# Reading an Antibody Interface, Mutation by Mutation

The surface this antibody covers is a mixed one. Exposed strands offer greasy side chains between charged ones, and the loops around them carry both lysines and acids. A binder here has to bury the greasy parts while answering charges of both signs.

The target is a bacterial glycoside hydrolase family 13 N-terminal domain-containing protein, and the binder is an antibody Fv. Structures and outcomes alike are computed by a model; nothing here has been measured in an assay.

Target sequence: MSSNVTIGSSAPLGATVQPSGVNFSVYSKNVSLVELLLFDSEDDIKPARVIALDAQKNRTYHYWHVLVPGLEPGQLYGFRATGEFNPKQGLRGRRAAVRPG

Starting binder, heavy and light variable domains: VH: QVQLVQSGGEVKKPGASVKVSCKASGYDITDDIISWVRQAPGQGLEWMGWIFPSFGATKYAQKVQGRVSMTIDTHTSTANMELRSLRSDDTAVYYCAKESRERIGGDKTWAMDVWGQGTTVTVSS VL: DVVMTQSPLSLPVTLGQPASISCRSSQSLRSSNRHNRLSWFQQRPGQSPRRLIYKGSNRDSGVPDRFSGSGSGTDFTLKISRVEAEDVGVYYCMQDYGDSYTFGGGTKVEIK

Folding the sequences together gives this model.
Amino acid sequence: MSSNVTIGSSAPLGATVQPSGVNFSVYSKNVSLVELLLFDSEDDIKPARVIALDAQKNRTYHYWHVLVPGLEPGQLYGFRATGEFNPKQGLRGRRAAVRPG
Amino acid sequence: QVQLVQSGGEVKKPGASVKVSCKASGYDITDDIISWVRQAPGQGLEWMGWIFPSFGATKYAQKVQGRVSMTIDTHTSTANMELRSLRSDDTAVYYCAKESRERIGGDKTWAMDVWGQGTTVTVSS
Amino acid sequence: DVVMTQSPLSLPVTLGQPASISCRSSQSLRSSNRHNRLSWFQQRPGQSPRRLIYKGSNRDSGVPDRFSGSGSGTDFTLKISRVEAEDVGVYYCMQDYGDSYTFGGGTKVEIK
């Protein structure tokens, strides 16, 4: 269950509902790690699930992408990126909800 | 190997403050959450709060809200918990615990997978 | 806050016999991504707590296979298939659904 994500597509940006799940794509340049964060409620600081994206499989140019099965519209998510020279960022203040299709 | 090593035990008077330190080794202290848990003599475990260093966020249990501060010193890889306005019922063993974040391809566990050895704080007049 | 209720409070067990510990939450611990936000900890006399089970049923590394977790939603069980002398201690469940955590009251396992 926990390891059933697939590569997904680099477009469109953001969260896109598909028959097999939700595709996520985010542009992030000059980073070594991107993590997709899933939250159960707006008020949660701690993500319920963290999905680390593989720089070899889940990146096309500067677009980081993944397809996550089993998610529905309304799923709260955000991204965290780690740069080569900068600490992690983008955790709480950048979460969004997966929109209906 | 991941380890959390805590500061030594302390005896305090009511009204004082105590600061318990928790030094992390074997991982980057900014990667994960540090929780603080206490246990009064003969009693169960009581969660006090956590600090999420990479976000600079904290959450405190209602019972200690307003009296507790949790901080991270990234230079020394040390988490600190300060409890102010001590009362006799704050007498307890205080633990720090790391909440794991697994890397790529797996679900993250956020439950406390590595625990410090505990720090005894005795509050008596 | 989520209330966690453990039973029994004390569990005397004969060596080699099974033990079963119940934990019930006041609300479902199943997250929207279908994980149960429930862990089990063991505290041997004089020691720090040790995680045994996470996400309801996943055994931690180095934990003997005689320990198993089961259940979903609001009702969870920790089982020890054959109690050994080293299993004496207090067992706690803990919920981490959301940002505020709650421990159960504990179950003391003793050899009778």

H: marks the binder's heavy chain and L: its light chain; residues without a prefix belong to the target. Numbering runs sequentially along each chain. Each mutant is compared with the working design, the best binder so far.

## H:Ile104→Glu

H:Ile104 sits in CDR-H3, the long central loop of the heavy chain, and rests against Ala52. The mutation swaps a greasy side chain for an acid.

The interaction made by this mutant is predicted to keep about the strength of the working design, which stays unchanged. H:Glu104 comes near Asp54, a like charge. Elsewhere, H:Trp110 gains a hydrogen bond to the backbone of Ala48, and L:Arg34 one to the backbone of Gly70. These gains may offset the unfavorable charge.

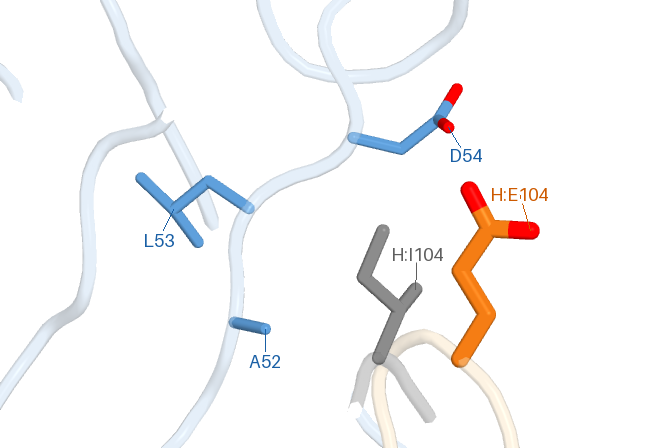
H:Ile104→Glu, with the old side chain in gray, the new one in orange and target residues Ala52, Leu53 and Asp54 in blue. In every panel, a dashed line is a polar contact in that particular model; some don't hold up in repeat predictions, and the text doesn't count them.

## H:Lys108→Asp

Further along CDR-H3, H:Lys108 lies against Val50, with Arg49 next door. The mutation reverses its charge.

Entry — H:Lys108→Asp, binder against the target: a predicted improvement on the working design, so the mutation is carried forward. H:Asp108 itself only grazes Ala48, Arg49 and Val50. Meanwhile H:Glu99 gains a salt bridge with Lys46, and L:Ser31 a hydrogen bond to Asp40. Removing a positive charge from beside Arg49 probably helps.

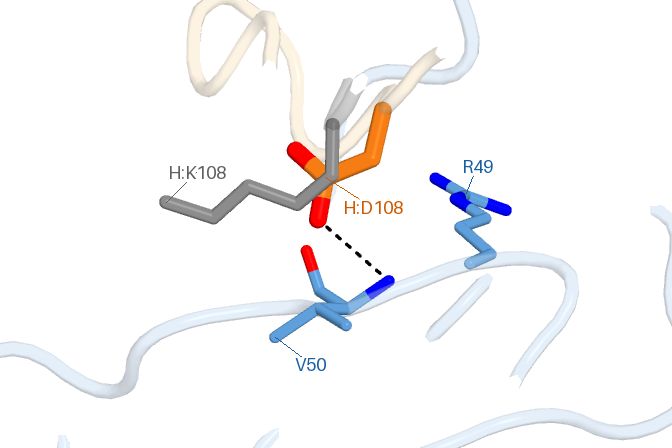
H:Lys108→Asp beside target residues Arg49 and Val50.

## H:Asp108→Leu

The same position now goes from acid to greasy. H:Asp108 has only glancing contact with Ala48, Arg49 and Val50.

Engineered into the working design, the mutation is predicted to preserve binding at about the same level, and H:Asp108 stays. H:Leu108 settles against Ala48, but H:Trp110 loses its packing on Lys46 and its hydrogen bond to the backbone of Pro47. The new greasy contact may simply be paid for by those losses.

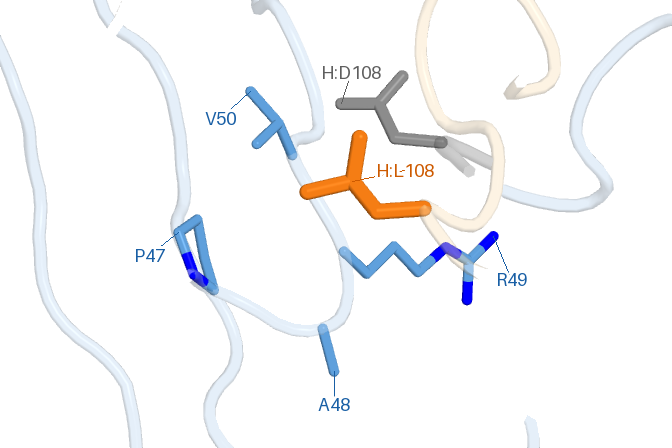
H:Asp108→Leu near target residues Pro47, Ala48, Arg49 and Val50.

## H:Trp110→Arg / L:Asp96→Ser

H:Trp110, in CDR-H3, packs against Lys46 and hydrogen-bonds to the backbone of Pro47. L:Asp96, in CDR-L3, lightly touches Lys46.

In this double mutant, recognition of the target is predicted to be poorer, and neither mutation is kept. Neither new residue holds a steady contact. Salt bridges from H:Glu99 to Lys46 and from H:Asp107 to Arg49 disappear, as does L:Ser31's hydrogen bond to Asp40. Arginine gives up the broad aromatic surface and adds positive charge near Lys46, a likely handicap, though the pair cannot be separated.

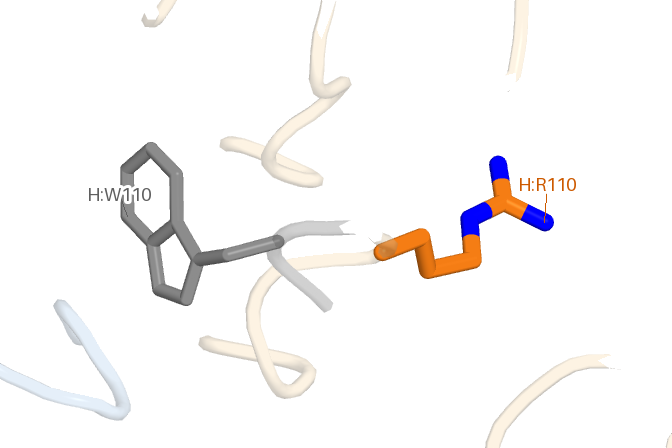
H:Trp110→Arg, with the old binder laid onto the new pose and no target residue close enough to be drawn.

## H:Asp107→Leu / L:Asp99→Gly

H:Asp107 forms a salt bridge with Arg49 from CDR-H3. L:Asp99, in CDR-L3, packs on Asp44 and Ile45, and its side chain hydrogen-bonds to the backbone of Ile45 and Lys46, despite a like charge nearby at Asp44.

The grip of this double mutant is predicted to loosen greatly, and the working design stands. The model cannot place the mutant reliably, so there are no new contacts to interpret. Glycine has no side chain with which to replace L:Asp99's hydrogen bonds, a plausible part of the loss.

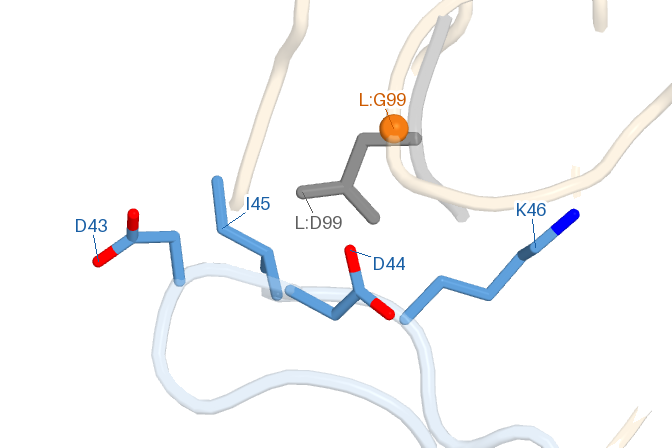
L:Asp99→Gly, laid onto the earlier design's pose, with target residues Asp43, Asp44, Ile45 and Lys46.

## H:Gly105→Ser / L:Asp99→His

H:Gly105, in CDR-H3, skims Ser3, Asn4 and Arg49. L:Asp99 has the contacts just described, and histidine now replaces it.

The interaction made by this double mutant is predicted to lose much of its strength against the working design, which is retained. Again the placement is too uncertain to read contacts from. Histidine's larger ring may not fit where the compact aspartate did, but H:Gly105→Ser could also contribute.

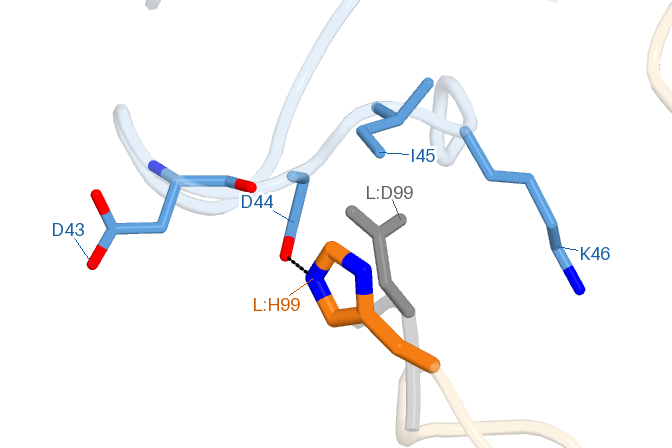
L:Asp99→His in the H:Gly105→Ser double mutant, with target residues Asp43, Asp44, Ile45 and Lys46.

## H:Asp107→Thr / H:Asp108→Ile

Two neighboring acids in CDR-H3 change together: H:Asp107, salt-bridged to Arg49, and H:Asp108, which just brushes Ala48, Arg49 and Val50.

Entry — H:Asp107→Thr / H:Asp108→Ile, binder against the target: about no change predicted from the working design, which keeps both acids. H:Thr107 has only slight contact with Arg49, while H:Ile108 packs against Val50. H:Glu99 loses its salt bridge with Lys46. Greasy contact at Val50 may compensate for the lost charge pairing.

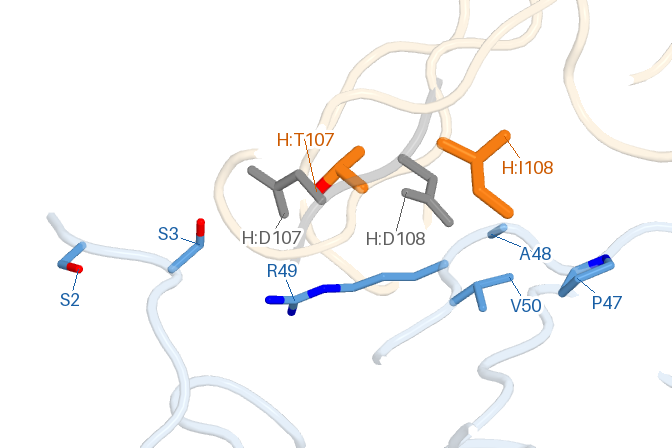
H:Asp107→Thr and H:Asp108→Ile near target residues Ser2, Ser3, Pro47, Ala48, Arg49 and Val50.

## H:Asp108→Val / L:Asp99→His

Valine replaces the lightly engaged H:Asp108, and histidine again replaces L:Asp99, with its hydrogen bonds to the backbone of Ile45 and Lys46.

Engineered into the working design, this pair is predicted to loosen binding greatly, and it is dropped. No trustworthy placement emerges. Leucine and isoleucine were tolerated at H:108, so suspicion falls on L:Asp99→His, although valine was not tested alone.

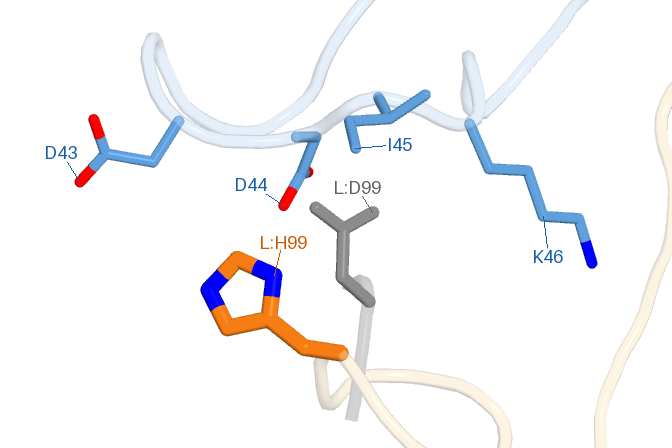
L:Asp99→His in the H:Asp108→Val double mutant, with target residues Asp43, Asp44, Ile45 and Lys46.

## H:Arg101→Asp / H:Arg103→Lys

Both arginines belong to CDR-H3. H:Arg101 sits near the like-charged Arg80, and H:Arg103 forms a salt bridge with Glu35.

In this double mutant, recognition of the target is predicted to be poorer, and both arginines remain. H:Asp101 finds no lasting partner, and H:Lys103 merely brushes Ala52. H:Asp107 loses its salt bridge with Arg49, and H:Trp110 its contacts with Lys46 and Pro47. Losing the Glu35 salt bridge probably hurts: lysine keeps the charge but not the contact.

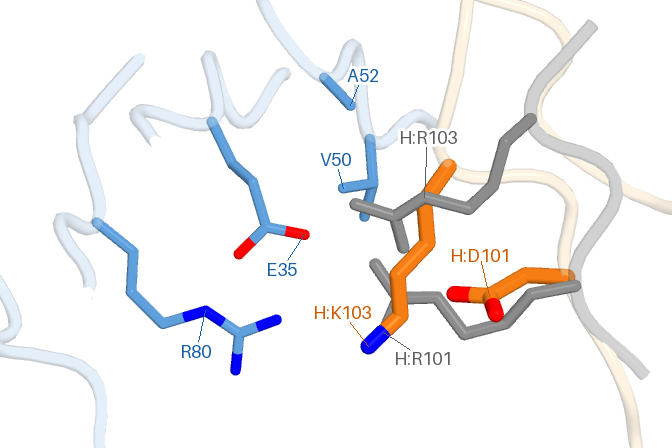
H:Arg103→Lys and H:Arg101→Asp, with the old binder laid onto the new pose and target residues Glu35, Val50, Ala52 and Arg80.

## H:Phe55→Ser

H:Phe55, in CDR-H2, packs against Leu37, Pro47 and Arg80. Serine is small and polar.

The grip of this mutant on the target is predicted to loosen greatly, so H:Phe55 stays. The model gives no dependable placement for the mutant. With a single mutation, the effect belongs to this position: serine probably cannot fill the space or cover the greasy surface left by the ring.

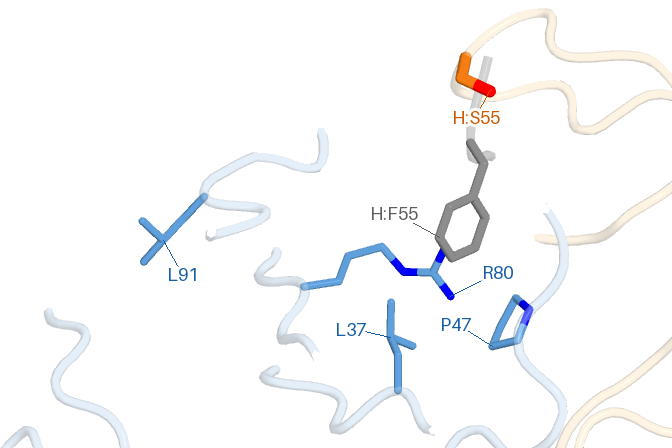
H:Phe55→Ser near target residues Leu37, Pro47, Arg80 and Leu91.

## H:Gly106→Gln / H:Asp108→Ile

H:Gly106, in CDR-H3, makes a backbone hydrogen bond to Arg49. H:Asp108 still has only fleeting contact with the strand.

The interaction made by this double mutant is predicted to gain much strength over the working design, and both mutations are carried forward. H:Gln106 packs on Val5, and its side chain hydrogen-bonds to Asn58 and the backbone of Ala52. Backbone-to-backbone hydrogen bonds now join H:Gln106 to Ala52 and H:Ile108 to Val50, where isoleucine also packs. H:Glu99's salt bridge and H:Trp110's packing, both with Lys46, are lost. Glutamine's polar reach is a likely asset, but the pair shares the credit.

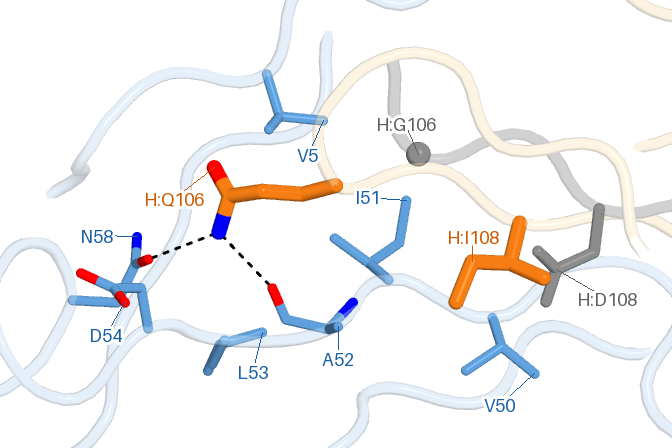
H:Gly106→Gln and H:Asp108→Ile near target residues Val5, Val50, Ile51, Ala52, Leu53, Asp54 and Asn58.

## L:Ser31→Lys

L:Ser31, in CDR-L1, hydrogen-bonds to Asp40. Lysine offers a longer, positively charged side chain.

Entry — L:Ser31→Lys, binder against the target: a predicted regression from the working design, so serine remains. L:Lys31 does form a salt bridge with Asp40 and packs on Ala48, and H:Glu99 regains its salt bridge with Lys46. But L:Tyr97 leaves Asp40, and backbone hydrogen bonds from L:Gly98 to Lys46 and L:Asp99 to Asp44 vanish. The bulkier lysine may disturb this neighboring loop.

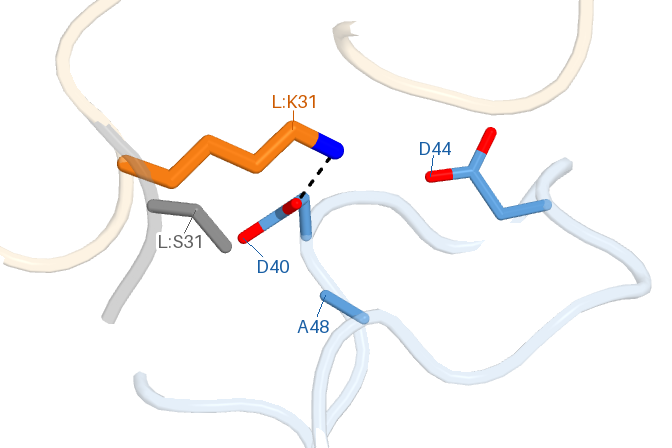
L:Ser31→Lys near target residues Asp40, Asp44 and Ala48.

## H:Phe55→Tyr / H:Ile104→Glu

H:Phe55 packs on Leu37, Pro47 and Arg80; tyrosine keeps the ring and adds a hydroxyl. H:Ile104 now makes only slight contact with Ser3.

Engineered into the working design, this pair is predicted to tighten binding, and both mutations are carried forward. H:Tyr55 keeps the old packing, adds Leu91 and hydrogen-bonds to Glu35. H:Glu104 has no steady contact. L:Ser32 gains a hydrogen bond to Arg49, and L:Arg34 one to the backbone of Ser3. Tyrosine's added polar group is the likelier help, since H:Ile104→Glu alone made little difference in the starting design.

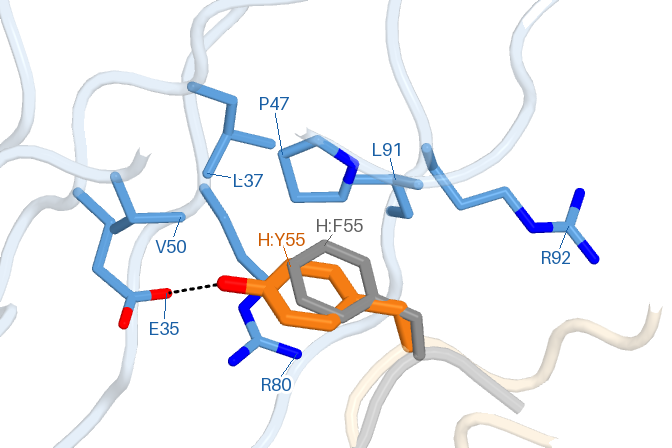
H:Phe55→Tyr near target residues Glu35, Leu37, Pro47, Val50, Arg80, Leu91 and Arg92.

## H:Asp107→Arg

H:Asp107 packs on Arg49 and Ile51 and holds a salt bridge with Arg49. The mutation reverses its charge.

In this mutant, recognition of the target is predicted to be far poorer, and aspartate stays. The binder shifts, leaving H:Arg107 in slight contact with Arg49 and Val50. L:Ser32 loses Arg49, while L:Asn33 loses Glu72 and the backbone of Gly70. Repulsion between two arginines is the likely cause.

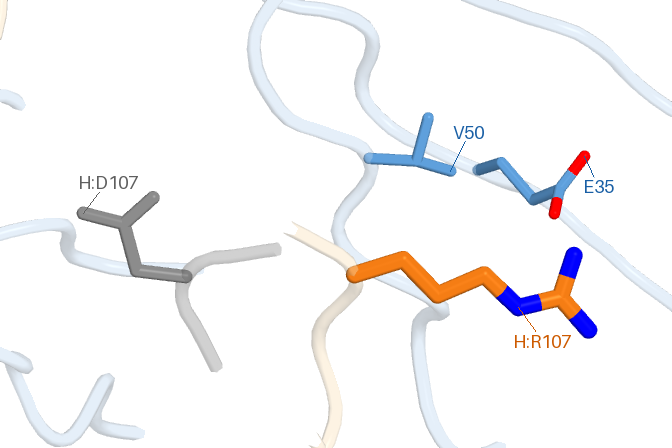
H:Asp107→Arg, with the old binder laid onto the new pose and target residues Glu35 and Val50.

## H:Ser54→Tyr / H:Tyr55→Trp

Both residues lie in CDR-H2. H:Ser54 makes a backbone hydrogen bond to Arg80; H:Tyr55 hydrogen-bonds to Glu35 and packs on Leu37, Pro47, Arg80 and Leu91.

The grip of this double mutant is predicted to neither tighten nor loosen appreciably, and the working design is unchanged. H:Tyr54 takes up the bond to Glu35 and keeps the backbone bond. H:Trp55 spreads over Leu37, Ile45, Lys46, Pro47, Arg80 and Arg92, and hydrogen-bonds to the backbone of Ile45 and, through its own backbone, to Arg92. L:Tyr101 loses its packing on Lys46. The broad aromatic surface is evidently compatible here, but more contacts bring no predicted gain.

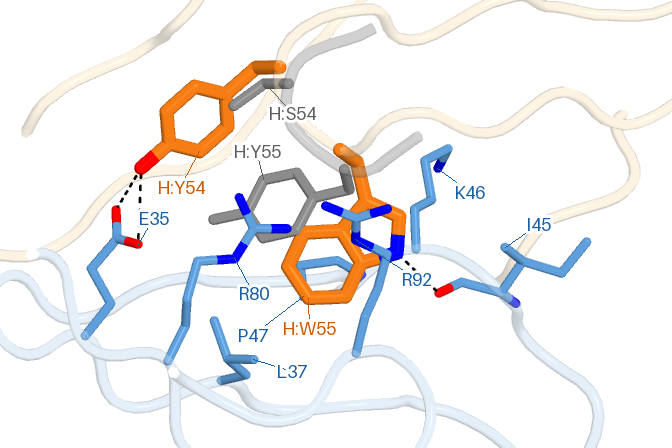
H:Tyr55→Trp and H:Ser54→Tyr near target residues Glu35, Leu37, Ile45, Lys46, Pro47, Arg80 and Arg92.

## L:Gly98→Arg / L:Asp99→Asn

In CDR-L3, L:Gly98 makes backbone hydrogen bonds to Asp40 and Lys46. L:Asp99 bonds through its backbone to Asp44 and through its side chain to the backbone of Ile45 and Lys46.

The interaction made by this double mutant is predicted to keep about the strength of the working design, and neither mutation is adopted. L:Arg98 trades the backbone bonds for a salt bridge with Asp44 and a hydrogen bond to Ser41. L:Asn99 preserves L:Asp99's hydrogen bonds. Similar size and polarity probably let asparagine stand in for aspartate.

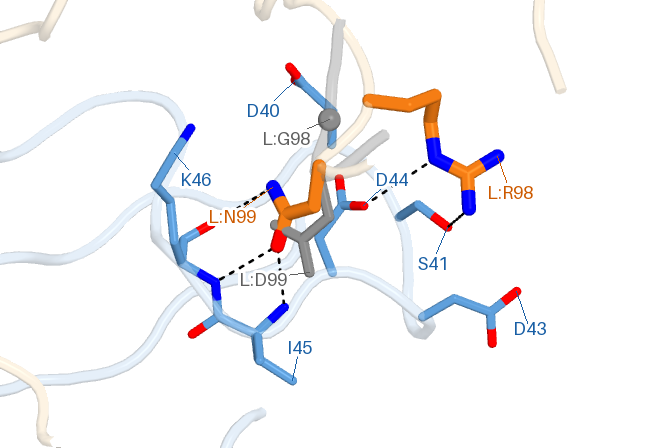
L:Asp99→Asn and L:Gly98→Arg near target residues Asp40, Ser41, Asp43, Asp44, Ile45 and Lys46.

## The best design

The best design is the working design after H:Phe55→Tyr / H:Ile104→Glu. Relative to the start it carries H:Phe55→Tyr, H:Ile104→Glu, H:Gly106→Gln and H:Lys108→Ile, and its predicted binding is far better.

Best binder, heavy and light variable domains: VH: QVQLVQSGGEVKKPGASVKVSCKASGYDITDDIISWVRQAPGQGLEWMGWIFPSYGATKYAQKVQGRVSMTIDTHTSTANMELRSLRSDDTAVYYCAKESREREGQDITWAMDVWGQGTTVTVSS VL: DVVMTQSPLSLPVTLGQPASISCRSSQSLRSSNRHNRLSWFQQRPGQSPRRLIYKGSNRDSGVPDRFSGSGSGTDFTLKISRVEAEDVGVYYCMQDYGDSYTFGGGTKVEIK

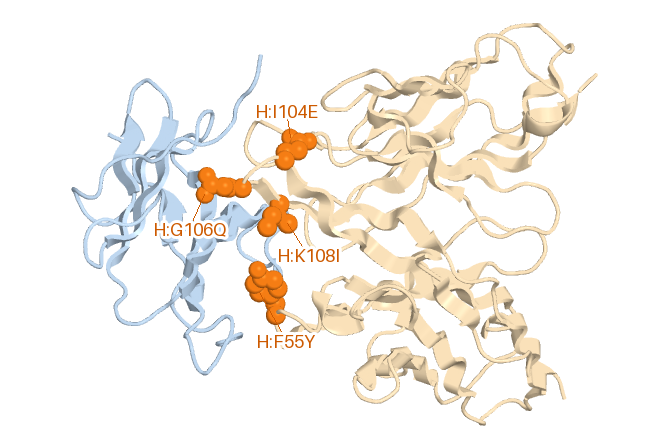
The whole complex, target in pale blue and binder in pale orange, with the side chains that differ from the start shown as orange spheres.

## What this target wants from a binder

The predictions favor an aromatic residue at H:55 to cover Leu37, Pro47 and Arg80. Tyrosine also reaches Glu35; tryptophan is tolerated alongside H:Ser54→Tyr, while serine is strongly disfavored.

Along the Arg49–Ala52 strand, they favor glutamine at H:106 with isoleucine at H:108, though that gain belongs to the pair. At H:107, aspartate suits Arg49. Threonine passed in one double mutant, but arginine is best avoided.

On the light chain, L:99 needs a compact polar side chain that can hydrogen-bond to the backbone of Ile45 and Lys46. Aspartate does this and asparagine appears able to, whereas every pair with glycine or histidine there fared far worse. At L:31, small serine is favored over lysine, even with Asp40 nearby.

Other lessons are less certain. Keeping H:Trp110, H:Arg101 and H:Arg103 looks prudent, but their replacements were tested only in pairs. H:104 appears permissive. Across the site, a new charge or a longer contact list is no guarantee: what matters is whether the neighboring contacts survive.